A nanobody against a response regulatory domain

The target is a response regulatory domain-containing protein from Acidobacteriota, and the sequence shown may be only one domain of it.

Target sequence: MSTRPRRDRPLVLIVDDDLASRELLASYLEPEGYAVVIVSSGTAAIEEARRLLPDLVVTDVLMPGHGGLQTLFVLRNMPETSEIPAIVVSGISPRILDLMPAAAYLVKPVERQKFVETVLNCLNFPSAKKPDRLPH

The binder is a nanobody (VHH), numbered sequentially along its chain rather than by an antibody convention.

Starting nanobody: QVQLVESGGGLVRTGGSLRLSCAASGSSSDGYLFKWYRQAPGLQREWIATIADEDIASYASSVEGRFTGSRENEETVYLYLNNLEPEDTAVYYCEVLDFDTFESYWGQGTQVTVSS

The predicted pose of the binder on its target:
Amino acid sequence: MSTRPRRDRPLVLIVDDDLASRELLASYLEPEGYAVVIVSSGTAAIEEARRLLPDLVVTDVLMPGHGGLQTLFVLRNMPETSEIPAIVVSGISPRILDLMPAAAYLVKPVERQKFVETVLNCLNFPSAKKPDRLPH
Amino acid sequence: QVQLVESGGGLVRTGGSLRLSCAASGSSSDGYLFKWYRQAPGLQREWIATIADEDIASYASSVEGRFTGSRENEETVYLYLNNLEPEDTAVYYCEVLDFDTFESYWGQGTQVTVSS
């Protein structure tokens, strides 16, 4: 069982190949006291998630190569990262919810207050609650 | 449907090496995630490696430093087993996860036997 580092500031990994989108999401989180790391590909997200063990991953669905869903699927299948919660952000498709190993799903355009509330809710998953719905 | 062929098992002496391969065939446009497991007689199947893109792999602590996975192409991975010990004797299985469907498929396994 992998244990994430304890942190004064929760660390959020943002994965999005669109510069404007990832800067917008970072601008929502940094004033709230979160540390943010930004990557633009699924491969980079996997590398950084394994290195940093963030408290939360926020990923776009549609990216070249490994998309957001594939990225989350890989993280779920590596023990060191399998417990990291994730938020998926998408412009379309209710059917994505049926395929997602994610803690939450947000539809673009992402409104600041809703995003911040969703992030807070995902970070507050207590360790005493039942395990993630996608067990290892 | 994805079909899997594992190969490369055999009998080796303690300290020896083997290369296992797992080849997936199918019509995945997004490719596959490869995982390796082993099952020794009378024990539960044990995860030993996950091989994602090219150089990204994760290993169980029992094999880390001795086993190395590599990806030859989108459909084929190798697992190099080095410094083998008798406790590594098992049937080795490949699981392939299809990125198009998120479904998994298993091979029939390949036997590795390590003699003292």

The site on the target combines helical residues (T43, I46, E47, R50, L69, Q70, F73, V74 and N77) with loop residues (H66, M78, P79, E80 and M100), mixing hydrophobic and polar side chains. All structures and binding effects described here are computed, not measured. Each candidate carries one or more mutations in the nanobody and is compared with the baseline, the best design up to that point.

1. A57G removes the methyl group from a CDR2 alanine whose backbone hydrogen-bonds to the target's R50. The candidate is predicted to bind worse, and no reliable bound structure emerges. Glycine can make the same backbone bonds as alanine, but its greater flexibility may leave this stretch less well set to meet R50.

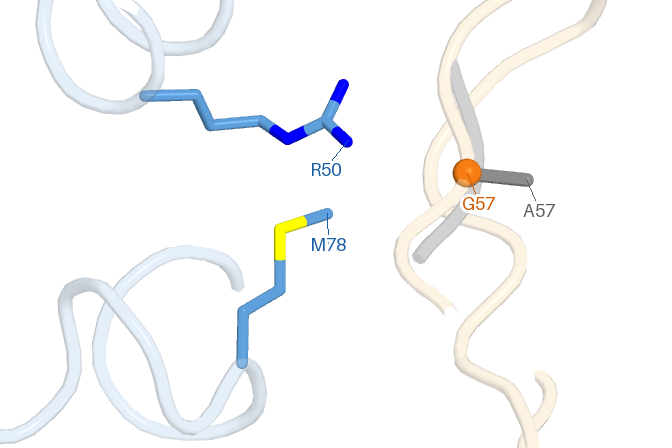
A57G near target R50 and M78, with the old side chain in gray, the new one in orange and target residues in blue. Only one of the repeated predictions is pictured each time, with dashes for its possible hydrogen bonds; the text goes by what most predictions agree on, which may be fewer bonds.

2. A57I gives the same alanine, linked through its backbone to target R50, a larger, branched side chain. The modelled interaction gets stronger, and this becomes the baseline. The R50 bond remains. Elsewhere, the nanobody's F99 gains contact with target F73 and its F102 with target M100, while its D53 loses touch with target H66. Isoleucine adds no contact of its own, so the benefit may be indirect, perhaps from a steadier CDR2 backbone.

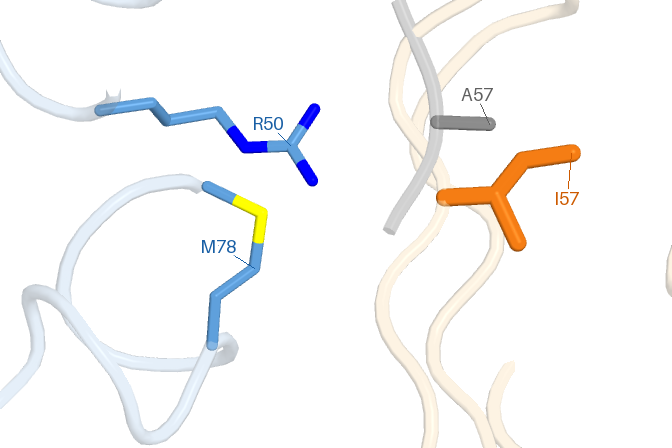
A57I beside target R50 and M78.

3. S58E+F102Y alters two loops. In CDR2, S58 rests against target M78 and hydrogen-bonds to E80; in CDR3, F102 lies against target L69, Q70, F73 and M100. The pair scores far below the baseline, with no dependable placement on the target. Glutamate could repel E80, and the tyrosine hydroxyl could be awkward in largely nonpolar surroundings, but the two effects cannot be separated.

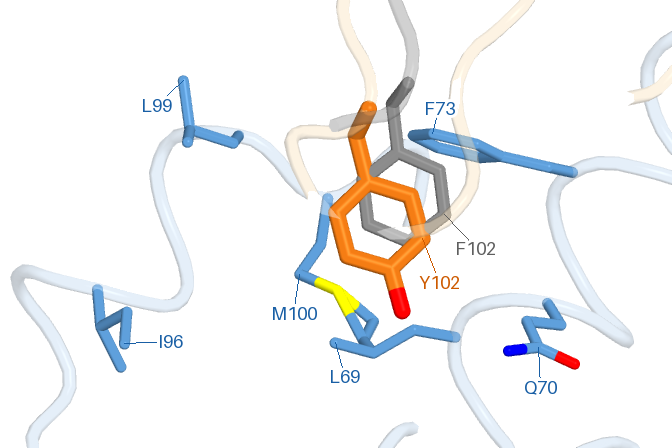
F102Y among target L69, Q70, F73, I96, L99 and M100.

4. L97V+F99E changes two hydrophobic CDR3 residues. L97 touches target F73, while F99 covers target Q70, F73 and V74. Binding is predicted to be much worse, and the model cannot settle on a complex. Valine has less reach than leucine, and glutamate brings charge to a hydrophobic patch. Either or both could be responsible.

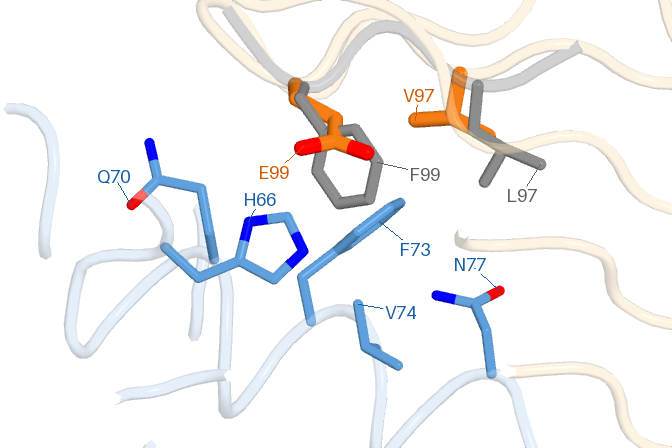
L97V+F99E facing target H66, Q70, F73, V74 and N77.

5. D30N+D98S neutralizes two aspartates at the margin of the interface. D30 in CDR1 only grazes target Q70, and D98 in CDR3 only brushes target F73. The candidate scores above the baseline and replaces it, carrying both mutations forward alongside A57I. The new residues touch the target just as lightly, so contacts do not explain the gain. Shedding negative charge may help, but neither mutation can be credited individually.

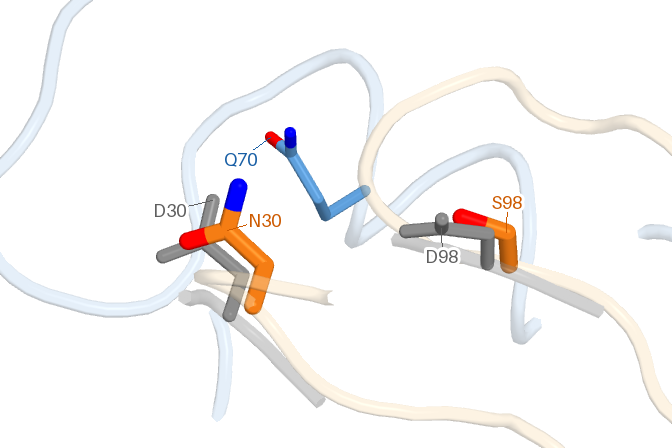
D30N+D98S, with target Q70 drawn.

6. S58F puts an aromatic ring in place of the CDR2 serine that contacts target M78 and hydrogen-bonds to E80. This is predicted to impair binding severely, and the nanobody's position becomes uncertain. Phenylalanine has no hydroxyl to offer E80 and may be too bulky here. Together with candidate 3, this suggests that a small hydrogen-bond donor suits the position.

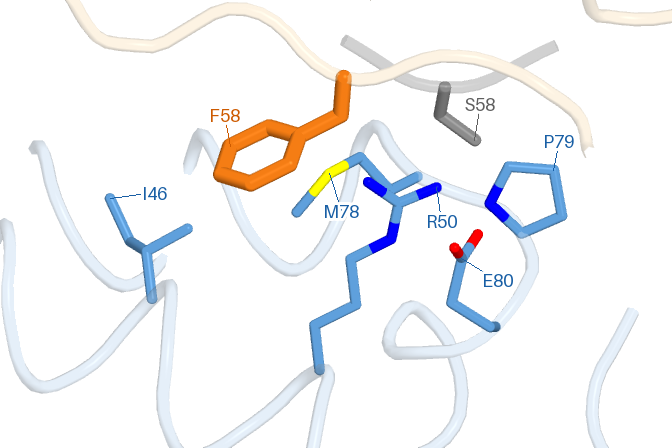
S58F near target I46, R50, M78, P79 and E80.

7. F99D exchanges the CDR3 ring lying over target Q70, F73 and V74 for a short acidic side chain. The modelled interaction gets much weaker, and no convincing complex forms. Aspartate probably loses the ring's broad packing, and its charge is costly to shield from water. An acid at this position may likewise have contributed to the result for candidate 4.

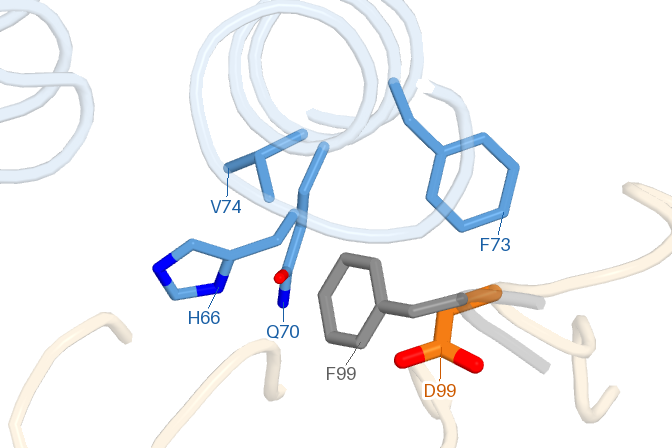
F99D opposite target H66, Q70, F73 and V74.

8. K35N shortens and neutralizes a CDR1 lysine that both lies along target N77 and hydrogen-bonds to it. The candidate falls far below the baseline, without a trustworthy binding geometry. Asparagine can also donate hydrogen bonds, but it may lack the reach to do so here.

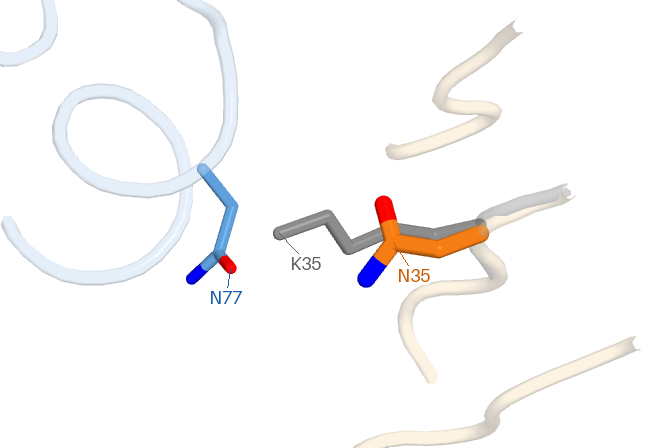
K35N and target N77, with the variant superimposed on the earlier design's pose.

9. I57P places proline at the CDR2 position whose backbone bonds to target R50. The nanobody is predicted to bind far worse, and its placement is unresolved. Proline has no backbone NH and tightly restricts the chain's angles. Taken with the glycine and isoleucine results, this suggests that the segment needs a particular conformation, which glycine holds too loosely and proline distorts.

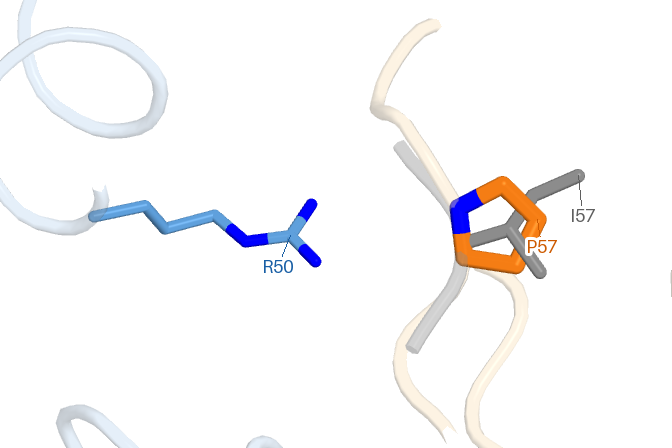
I57P next to target R50.

10. L33H substitutes an imidazole ring for the CDR1 leucine nestled against target V74 and N77. The modelled interaction weakens sharply, leaving no well-defined complex. Histidine is flatter and more polar than leucine, and probably makes a poorer partner for the methyl groups of V74.

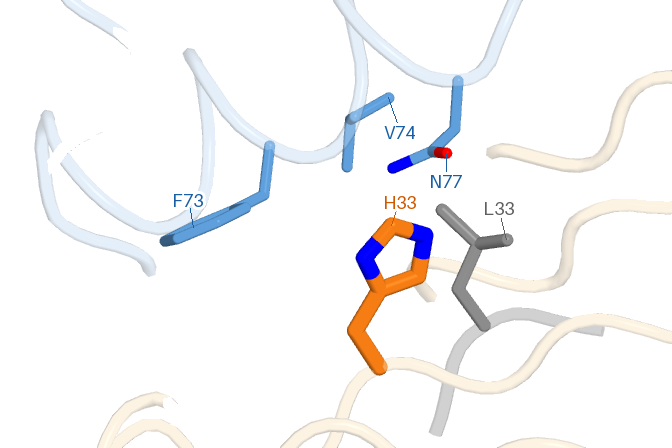
L33H near target F73, V74 and N77.

11. A52Q extends a CDR2 alanine that touches target V74 into a flexible amide. The candidate scores below the baseline. The nanobody adopts a different pose, in which Q52 contacts target V37 and I38 and hydrogen-bonds to the I38 backbone. These contacts lie outside the original site and do not add to that interface. Glutamine may be poorly matched to the nonpolar surface around V74.

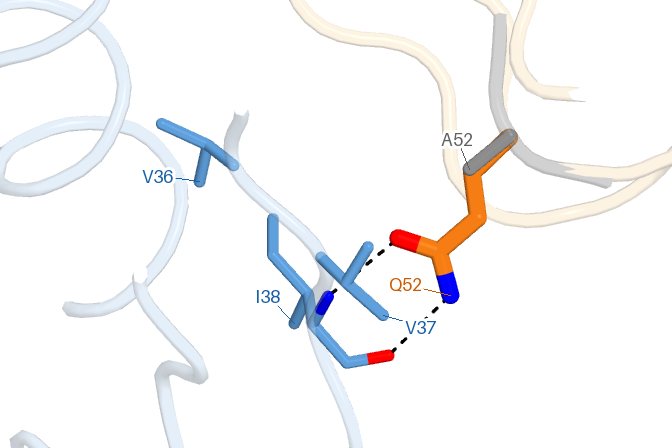
A52Q with target V36, V37 and I38, and the previous binder superimposed on the variant's pose.

12. A52Y+D53T changes neighbouring CDR2 residues. A52 touches target V74, whereas D53 has no lasting target contact in the baseline. The combination is predicted to impair binding greatly, and the model finds no secure arrangement. One mutation adds an aromatic ring and the other swaps a charge for a branched side chain; this candidate alone cannot show which matters.

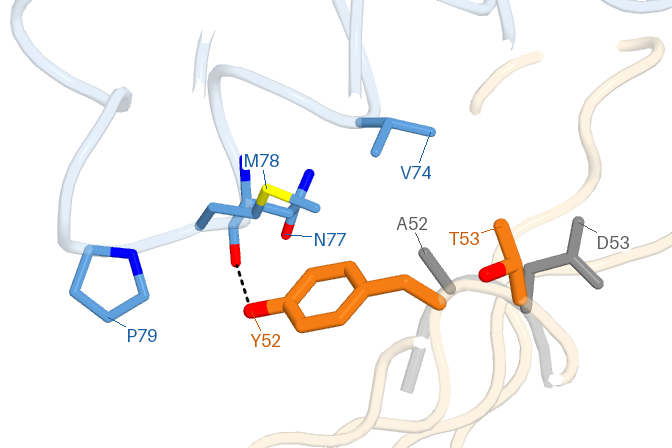
A52Y+D53T with target V74, N77, M78 and P79.

13. K35E reverses the charge of the CDR1 lysine that contacts and hydrogen-bonds to target N77. Predicted binding is much worse, with no credible docked structure. Glutamate is shorter than lysine and cannot ordinarily donate a side-chain hydrogen bond. Since neutral asparagine also fares badly, the position probably depends on lysine's long reach, its positive amine, or both.

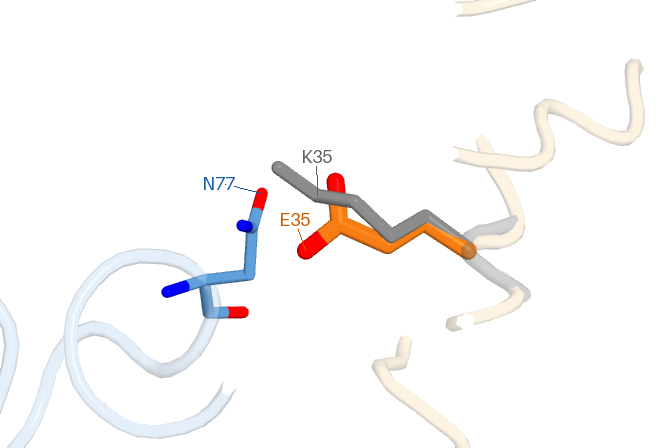
K35E and target N77, with the variant overlaid on the earlier design's pose.

14. L97Y introduces a phenol ring where the CDR3 leucine meets target F73. It scores far below the baseline, and the binding mode is left in doubt. Although aromatic rings can pair well, tyrosine may be too large or too polar for this space. Neither it nor the valine of candidate 4, which was not tried alone, gives a reason to replace leucine.

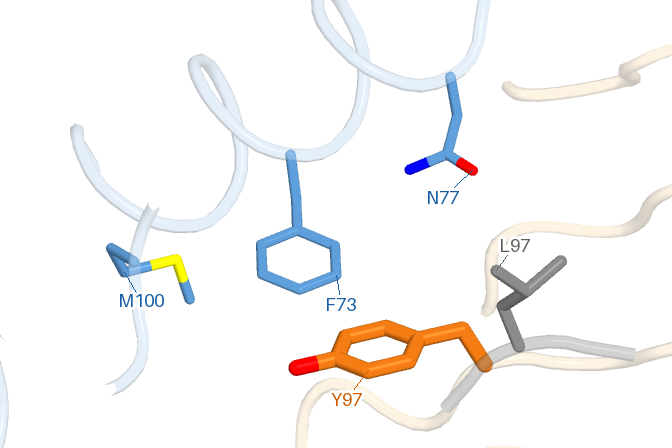
L97Y near target F73, N77 and M100.

15. A52Y replaces the CDR2 alanine touching target V74, this time with D53 retained. The candidate is predicted to bind far better and becomes the baseline. Y52 keeps the V74 contact, packs against target I46 and H66, and hydrogen-bonds to T43 and H66. The nanobody's N30 also gains a backbone hydrogen bond to H66 and its I56 reaches target E47, while its F102 loses contact with target L99. Tyrosine seems to supply what glutamine could not: a rigid ring for the nonpolar surface, tipped by a hydroxyl for the polar residues beside it. Candidate 12 differs only by D53T, so that mutation is strongly unfavorable alongside Y52, perhaps because aspartate helps shape the loop.

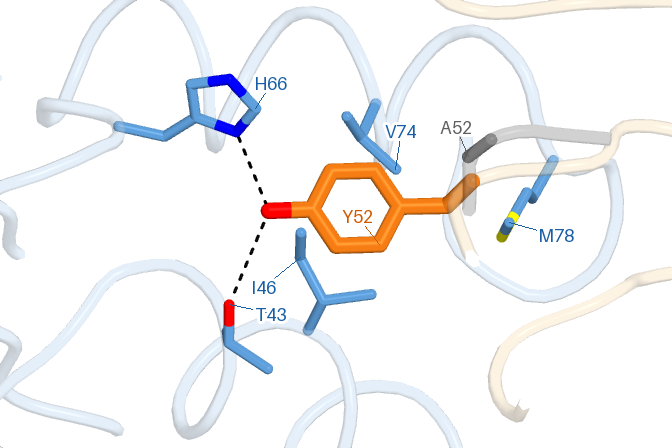
A52Y among target T43, I46, H66, V74 and M78.

The best design overall is candidate 15, which carries D30N+A52Y+A57I+D98S. It is predicted to bind far better than the starting nanobody, and its interface is modelled with confidence.

Final nanobody: QVQLVESGGGLVRTGGSLRLSCAASGSSSNGYLFKWYRQAPGLQREWIATIYDEDIISYASSVEGRFTGSRENEETVYLYLNNLEPEDTAVYYCEVLSFDTFESYWGQGTQVTVSS

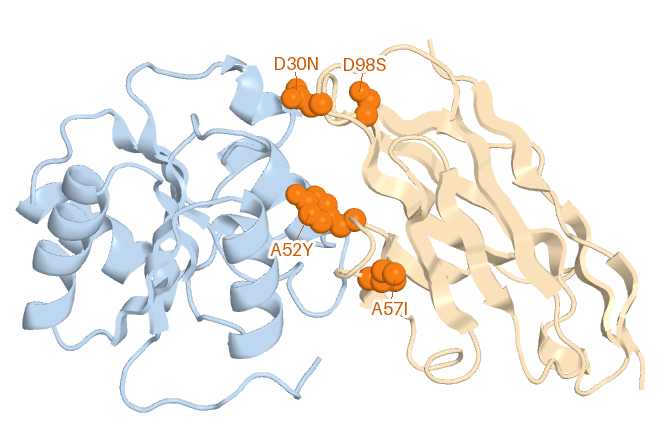
The whole final complex, with the target in pale blue, the nanobody in pale orange and side chains that differ from the start as orange spheres.

Against this target, the predictions favor hydrophobic coverage of the helical surface around F73 and V74, supplied by the nanobody's L33, L97, F99 and F102. They also favor tyrosine at nanobody position 52, the largest predicted gain, bridging target I46 and V74 to the polar T43 and H66.

Around this core, the preferred nanobody residues are a long, positive lysine at 35 for target N77, a small serine at 58 for target E80, and isoleucine at 57, where the backbone meets target R50. Neutral residues at 30 and 98 are favored as a pair. The nanobody's W47, T50 and I56 complete the interface, contacting target P79, N77 and I46 among others, though none was varied.

The predictions argue against an acid at nanobody position 99, histidine at 33, tyrosine at 97, glutamine at 52, shorter or acidic replacements for K35, bulk at 58, and glycine or proline at 57. They also favor keeping D53 beside Y52, since even a residue without a steady target contact can decide whether its neighbour's predicted benefit appears.